The surface that the nanobody covers on its target, a DUF2007 domain-containing protein from Acidobacteriota, consists mostly of strands and loops and mixes acidic, aromatic and aliphatic side chains.

Target sequence: MRRDPEEFGEEELELFYIAGRLQEAKKIEAILDGQGIDYAIQVEHYRAGVIFASVRAGAFFYALPAEAARSRETLKRLGYKVQEPLP

Starting nanobody: QVQLVETGGGLVQAGGSLRLSCAASGRTLSSSTTAWFRQAPGTEREFVALILISGRTKYADSVKGRFVISRDNDKNMAYLQMNSLKSEDTAIYYCGATKFRYSIRSYHEATYHYWGQGTQVTVSS

Predicted structure:
Amino acid sequence: MRRDPEEFGEEELELFYIAGRLQEAKKIEAILDGQGIDYAIQVEHYRAGVIFASVRAGAFFYALPAEAARSRETLKRLGYKVQEPLP
Amino acid sequence: QVQLVETGGGLVQAGGSLRLSCAASGRTLSSSTTAWFRQAPGTEREFVALILISGRTKYADSVKGRFVISRDNDKNMAYLQMNSLKSEDTAIYYCGATKFRYSIRSYHEATYHYWGQGTQVTVSS
Repeated sequence: MRRDPEEFGEEELELFYIAGRLQEAKKIEAILDGQGIDYAIQVEHYRAGVIFASVRAGAFFYALPAEAARSRETLKRLGYKVQEPLP
Repeated sequence: QVQLVETGGGLVQAGGSLRLSCAASGRTLSSSTTAWFRQAPGTEREFVALILISGRTKYADSVKGRFVISRDNDKNMAYLQMNSLKSEDTAIYYCGATKFRYSIRSYHEATYHYWGQGTQVTVSS
């Protein structure tokens, strides 16, 4: 379920997905809600694009580390390109 | 109005050490995630180290065991102790902080909203 970030208290949140479009963000929310995953979303500006890179707004998805790992597994299985942790 | 100011960069021989400082004003570093990033010419900013509200730290593999991030909450300062420096560590080092008042473990530069001007570190052989 989507939560305010403050509802996680002192726990660390981990970035696991960036949605570049509103409709994509809503699809990700529906998937995560169906899995019973608690997450937060923040709109951030980032450099995107392959041919004509530009700064755009995106929905950045965060969860507790265990929930972030579950989310990545589910989203990869569904064909989404997730944000991996550093090696 | 939030400001971050990096100091402590300079020229150092390979194998040497430097300590970078990040002075913050207008915001308490202890209430958010603080990170160091670096950028060499012709590259994108890359993650170096972060410190969470709890004081927990994470490091890029390339600096693990050589660099130590820390925070002094009373002085509202963050630090990067850099030991066993290599020529590959040559870069402009940036201090960044999230606008969020909760811990974020993120290695993506767009997560960090406040940035300093950077400080140059040059490692000579």

Every structure and binding verdict here comes from computation, not experiment. Numbering is sequential along each chain and follows no antibody scheme. Each round makes replacements in the nanobody and compares the result with the reference, the best design so far.

## Round 1

Problem: The starting design has no reliable pose, so its contacts are unknown. With Arg56 to Gly in CDR2 and Ser106 to Pro in CDR3, is it predicted to bind more tightly?

Solution: No, less tightly. The pose stays uncertain, so no contact explains why.

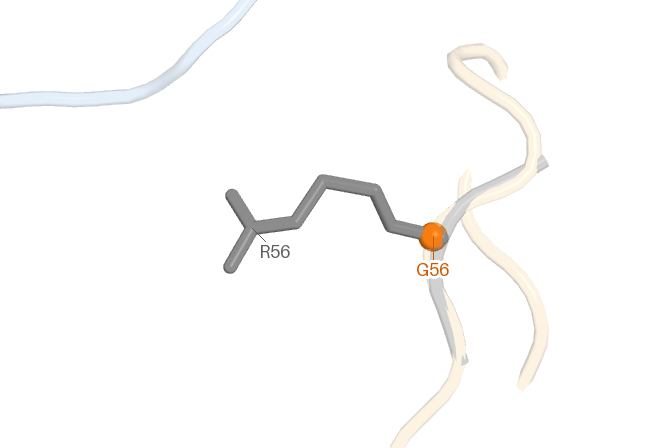
Arg56 to Gly, old binder overlaid on the new pose, with no target residue near enough to draw; close-ups show old side chains gray, new ones orange and target residues blue. Dashes in these pictures mark polar contacts in a single prediction; the discussion ignores those that don't recur across predictions.

## Round 2

Problem: Ser106 to Val and Tyr107 to Leu, both in CDR3 and without known partners: keep or toss?

Solution: Toss; predicted binding worsens. Two hydroxyls give way to hydrocarbon, and no dependable pose emerges.

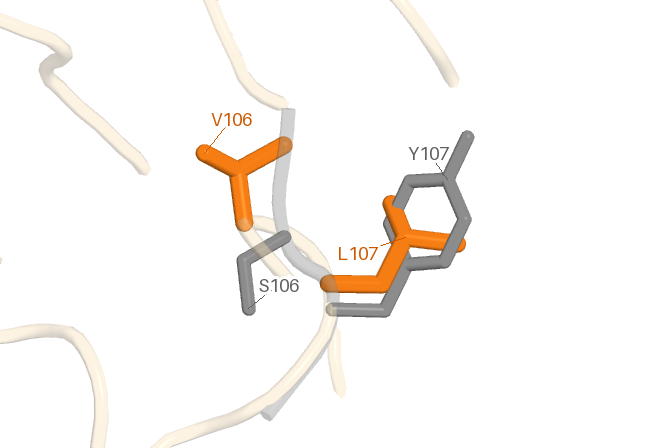
Ser106 to Val and Tyr107 to Leu, old binder overlaid on the new pose, with no target residue in range.

## Round 3

Problem: Is Arg56 to Tyr, with Ser103 to Lys in CDR3, enhancing, neutral or detrimental for predicted affinity?

Solution: Detrimental. A positive charge shifts between loops, but contacts remain unassignable before and after.

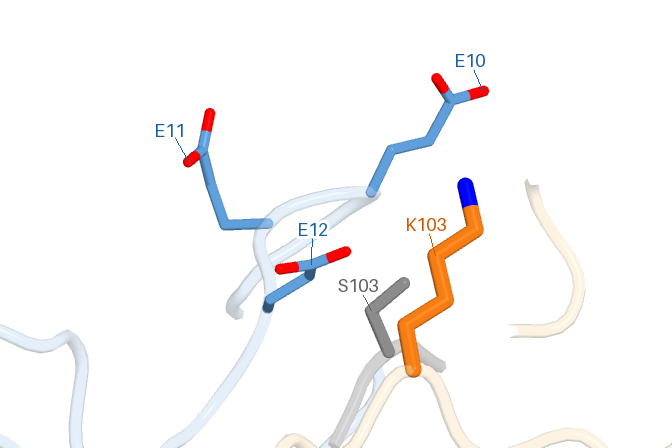
Ser103 to Lys, with target Glu10, Glu11 and Glu12.

## Round 4

Problem: Do Ser106 to Glu and Tyr107 to Phe, still without known partners, tighten modelled binding?

Solution: No, they weaken it. The placement remains too doubtful to suggest a reason.

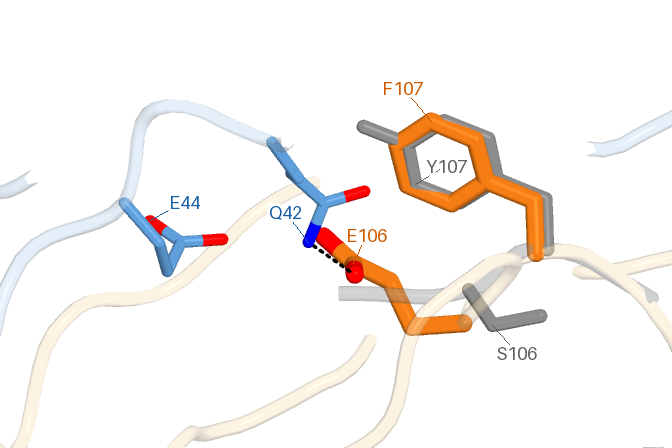
Ser106 to Glu and Tyr107 to Phe, old binder overlaid on the new pose, with target Gln42 and Glu44.

## Round 5

Problem: Arg105 to Ile and Thr111 to Ser alter two more CDR3 residues with no established contacts. Keep or toss?

Solution: Keep; predicted binding improves greatly, and this becomes the reference. A credible pose appears. Ile105 forms backbone-to-backbone hydrogen bonds with target Leu13 and Leu15 and rests against Glu14, while Ser111 hydrogen-bonds to target Tyr62. Branched isoleucine favors an extended backbone, which may help this strand-like pairing, though credit belongs to both replacements jointly.

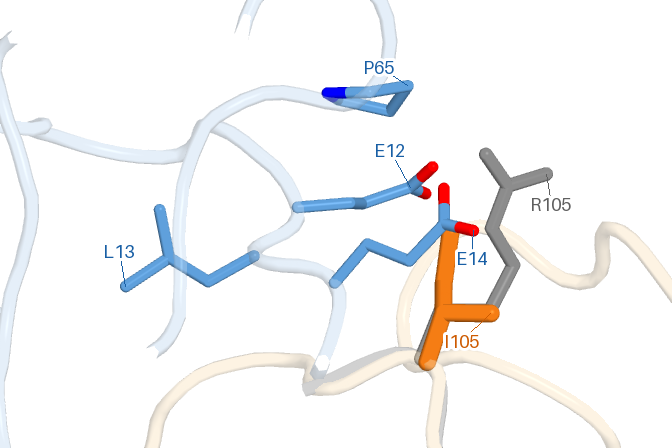
Arg105 to Ile, with target Glu12, Leu13, Glu14 and Pro65.

## Round 6

Problem: Arg56 forms a salt bridge with target Glu12, and Ser111 bonds to target Tyr62. Classify Arg56 to Ser with Ser111 to Ile: enhancing, neutral or detrimental?

Solution: Strongly detrimental to predicted affinity. Ser56 only grazes Glu12, and Ile111 leans on target Phe60 instead. Losing two polar links probably outweighs new contacts with target Glu84 and Leu86.

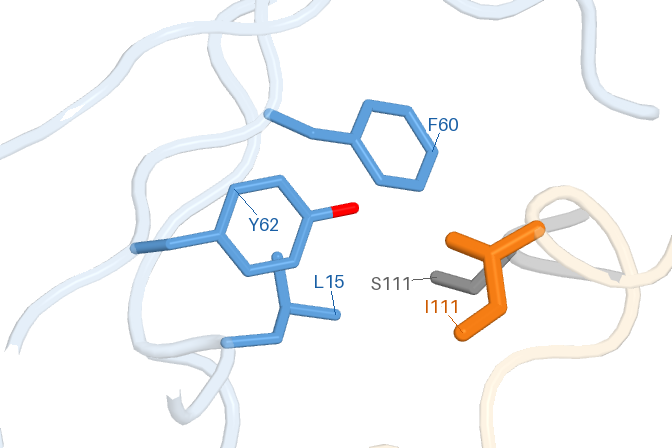
Ser111 to Ile, with target Leu15, Phe60 and Tyr62.

## Round 7

Problem: In CDR3, Phe100 lies against target Gln42, while Tyr102 hydrogen-bonds to it and touches target Pro5 and Leu13. Do Phe100 to Ser and Tyr102 to Ile give tighter predicted binding?

Solution: No, looser. Ser100 hardly reaches Gln42, and Ile102 retains only Pro5. Removing both rings likely costs coverage as well as the hydrogen bond.

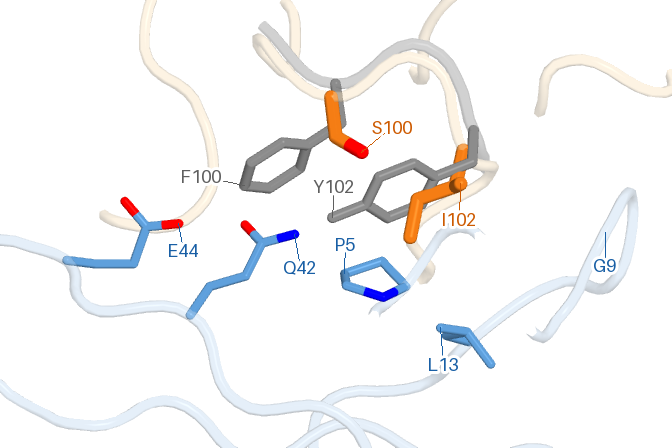
Phe100 to Ser and Tyr102 to Ile, with target Pro5, Leu13, Gln42 and Glu44.

## Round 8

Problem: Phe100 touches target Gln42, and Tyr107 touches target Pro85 and Leu86. Phe100 to Tyr and Tyr107 to Pro: keep or toss?

Solution: Keep; modelled binding improves, giving a new reference. Tyr100 retains Gln42 and adds packing and a hydrogen bond with target Glu44. Pro107 holds Leu86, which binder Lys58 now also meets. The added hydroxyl plausibly helps, and proline may stiffen the loop.

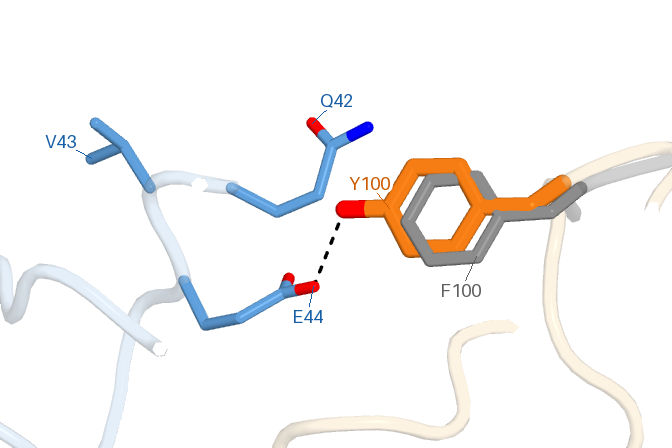
Phe100 to Tyr, with target Gln42, Val43 and Glu44.

## Round 9

Problem: Ile105 pairs with the target backbone beside Glu14, and Ser111 bonds to target Tyr62. How would you classify Ile105 to Thr with Ser111 to Thr?

Solution: Detrimental, in the prediction. Thr105 preserves the pairing and adds a hydrogen bond to target Glu12, but binder Ser54 loses its own. Thr111 no longer bonds to Tyr62, perhaps because its extra methyl misaligns the hydroxyl.

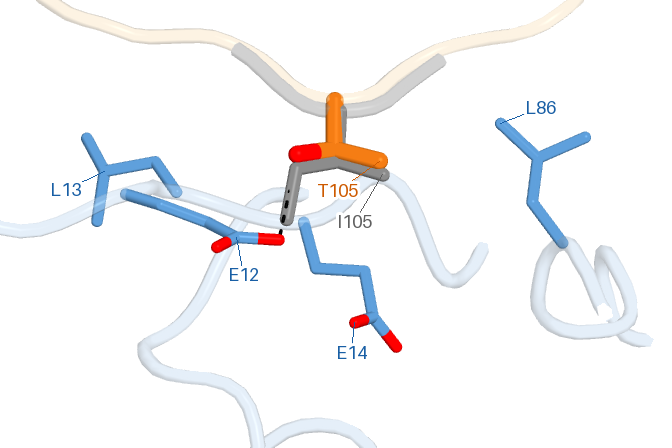
Ile105 to Thr, with target Glu12, Leu13, Glu14 and Leu86.

## Round 10

Problem: Ser54 in CDR2 hydrogen-bonds to target Glu12; Ser103 touches Glu12 and pairs with target Leu13 through the backbone. Should Ser54 to Lys and Ser103 to Tyr bind more tightly?

Solution: No, less tightly by computation. Tyr103 merely reproduces serine's contacts, and Lys54 finds no lasting partner despite its charge. The lost hydrogen bond is a likely cost.

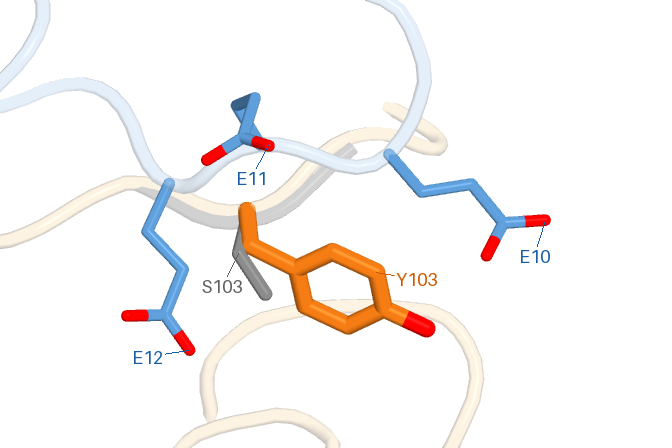
Ser103 to Tyr, with target Glu10, Glu11 and Glu12.

## Round 11

Problem: Ser103 meets target Glu12 and Leu13, and His108 in CDR3 sits against target Ile18 and Phe60. Ser103 to Arg and His108 to Trp: keep or toss?

Solution: Toss; predicted binding worsens sharply. Yet Arg103 gains a salt bridge to target Glu10, and Trp108 adds target Leu15, Tyr46 and a hydrogen bond to Gln83. These contacts do not explain the decline; the extra bulk might strain the fit.

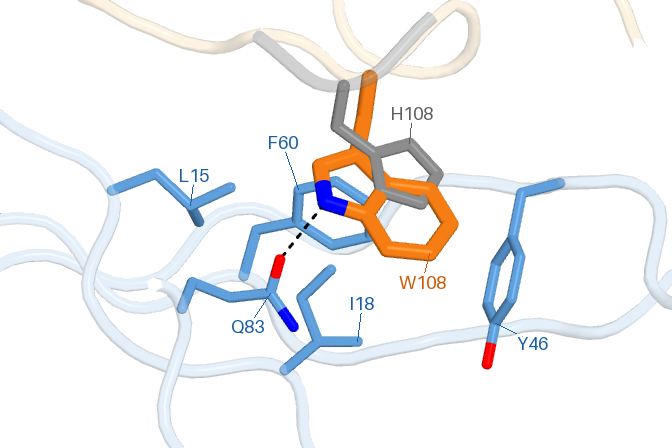
His108 to Trp, with target Leu15, Ile18, Tyr46, Phe60 and Gln83.

## Round 12

Problem: Tyr100 contacts target Gln42 and bonds to target Glu44; His108 contacts target Ile18 and Phe60. Is Tyr100 to Phe with His108 to Tyr enhancing, neutral or detrimental?

Solution: Heavily detrimental to computed affinity. Phe100, lacking the hydroxyl, loses Glu44. Tyr108 reaches target Leu15 and bonds to Gln83 but leaves Phe60. Either change could be responsible, and a larger ring at 108 again accompanies a steep decline.

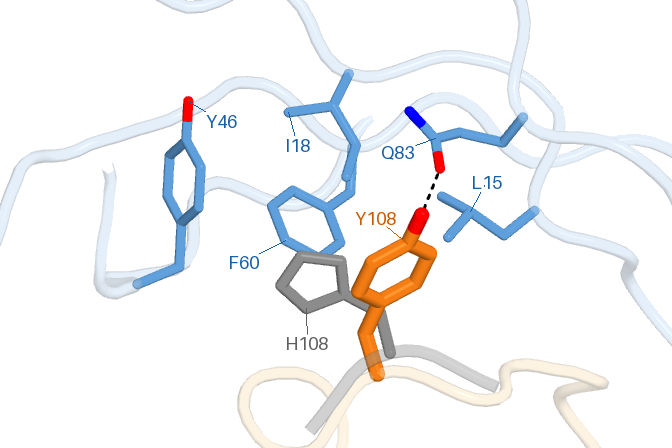
His108 to Tyr, with target Leu15, Ile18, Tyr46, Phe60 and Gln83.

## Round 13

Problem: Tyr102 touches target Pro5 and Leu13 and bonds to Gln42; Ala110 in CDR3 rests on target Tyr46 and Phe60. Do Tyr102 to Ile and Ala110 to Asn tighten predicted binding?

Solution: No, they weaken it greatly. Ile102 adds target Phe8 and Glu11 but cannot bond to Gln42, and binder Tyr100 packs less against target Glu44. Asn110 keeps alanine's partners, possibly burying a polar amide without compensation.

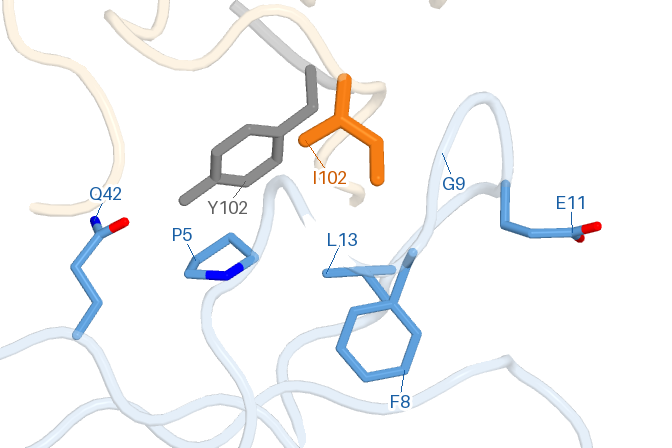
Tyr102 to Ile, with target Pro5, Phe8, Glu11, Leu13 and Gln42.

## Round 14

Problem: Glu109 in CDR3 has no consistent partner, and Ala110 touches target Tyr46 and Phe60. Glu109 to Leu and Ala110 to Gly: keep or toss?

Solution: Keep; predicted binding improves, and the reference moves here. Leu109 settles on Tyr46, while Gly110 only skims the surface. The binder's framework Glu44 gains a hydrogen bond to the backbone of target Gly49. Leucine suits an aromatic neighbor, and glycine may allow a closer approach.

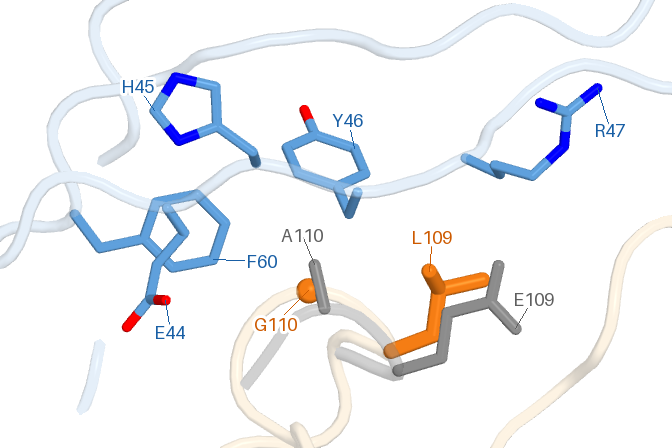
Glu109 to Leu and Ala110 to Gly, with target Glu44, Tyr46, Arg47 and Phe60.

## Round 15

Problem: Leu109 lies on target Tyr46, and Gly110 brushes target Glu44, Tyr46 and Phe60. Classify Leu109 to Thr with Gly110 to Leu.

Solution: Detrimental to modelled affinity. Leu110 contacts both rings, but Thr109 loses hold and the framework's link to target Gly49 disappears. Bulk at 110 may prop the surfaces apart.

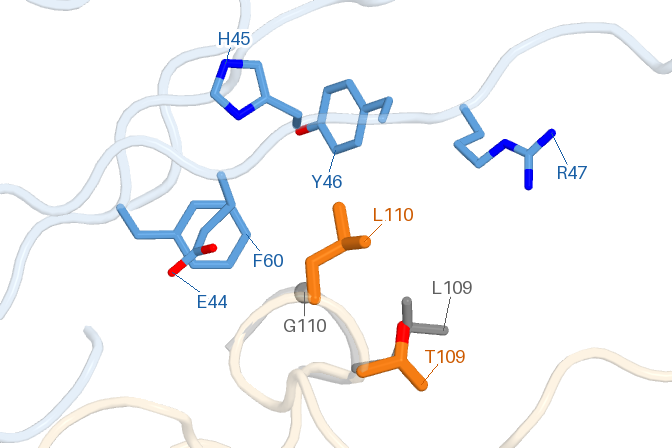
Leu109 to Thr and Gly110 to Leu, with target Glu44, Tyr46, Arg47 and Phe60.

## Round 16

Problem: Tyr100 engages target Gln42 and Glu44, and Ser106 touches target Leu15. Are Tyr100 to His and Ser106 to Tyr expected to bind more tightly?

Solution: No, far less tightly, and the pose becomes unreliable. Histidine may fall short of Glu44, or tyrosine may crowd Leu15, but no contacts are available to check.

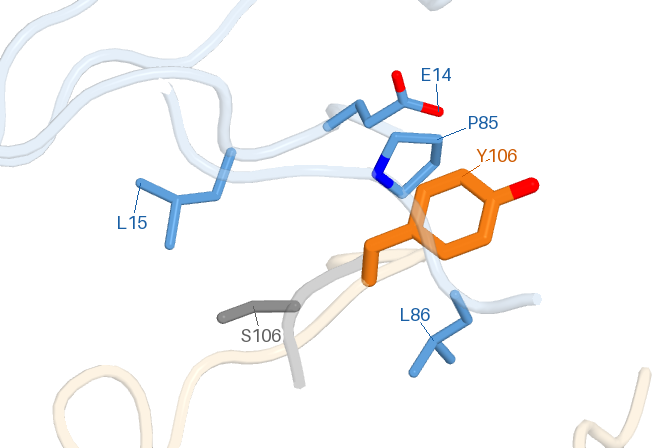
Ser106 to Tyr, with target Glu14, Leu15, Pro85 and Leu86.

## Round 17

Problem: Arg56 forms its salt bridge with target Glu12; Ile105 touches target Glu12 and Glu14 and pairs with the backbone. Arg56 to Lys and Ile105 to Met: keep or toss?

Solution: Toss; predicted binding worsens. Met105 retains isoleucine's contacts, but Lys56 scarcely meets Glu12. Arginine's longer reach and broader charged group probably matter beyond charge alone.

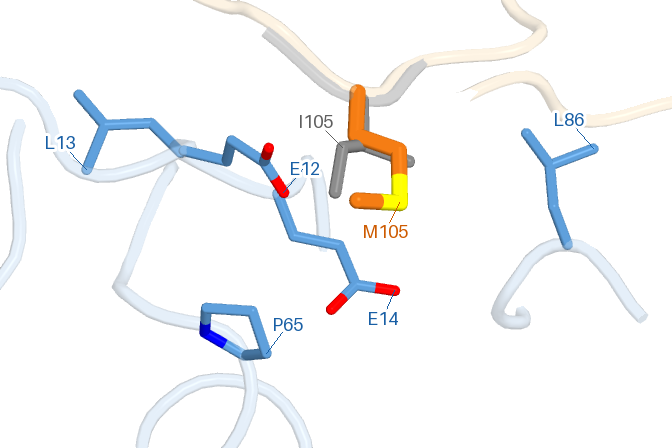
Ile105 to Met, with target Glu12, Leu13, Glu14, Pro65 and Leu86.

## What the target wants

The best design comes from round 14 and carries Phe100 to Tyr, Arg105 to Ile, Tyr107 to Pro, Glu109 to Leu, Ala110 to Gly and Thr111 to Ser. It has a confidently modelled interface and far better predicted binding than the start.

Final nanobody: QVQLVETGGGLVQAGGSLRLSCAASGRTLSSSTTAWFRQAPGTEREFVALILISGRTKYADSVKGRFVISRDNDKNMAYLQMNSLKSEDTAIYYCGATKYRYSIISPHLGSYHYWGQGTQVTVSS

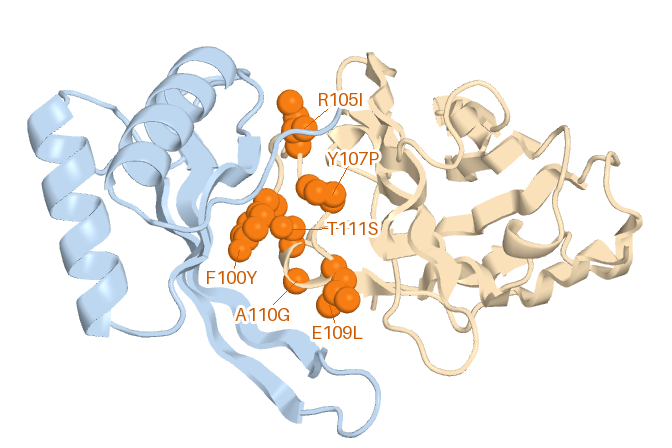
The final complex, target pale blue and binder pale orange, with side chains that differ from the start as orange spheres.

Because replacements come in pairs, individual preferences are inferences. The predictions favor a CDR3 whose backbone pairs with target Leu13 and Leu15 through binder Ser103 and Ile105. Around it, they favor well-placed polar groups: binder Ser54 and Arg56 for target Glu12, tyrosines at 100 and 102 for target Glu44 and Gln42, and serine at 111 for target Tyr62. They also favor moderately sized side chains on the hydrophobic surface, with binder Pro107 on target Leu86, His108 on Ile18 and Phe60, and Leu109 on Tyr46, followed by glycine at 110.

They disfavor bulky residues at binder positions 103, 106, 108 and 110, branching at 111, and giving up these hydrogen bonds or the salt bridge, even where the replacement touches more of the target.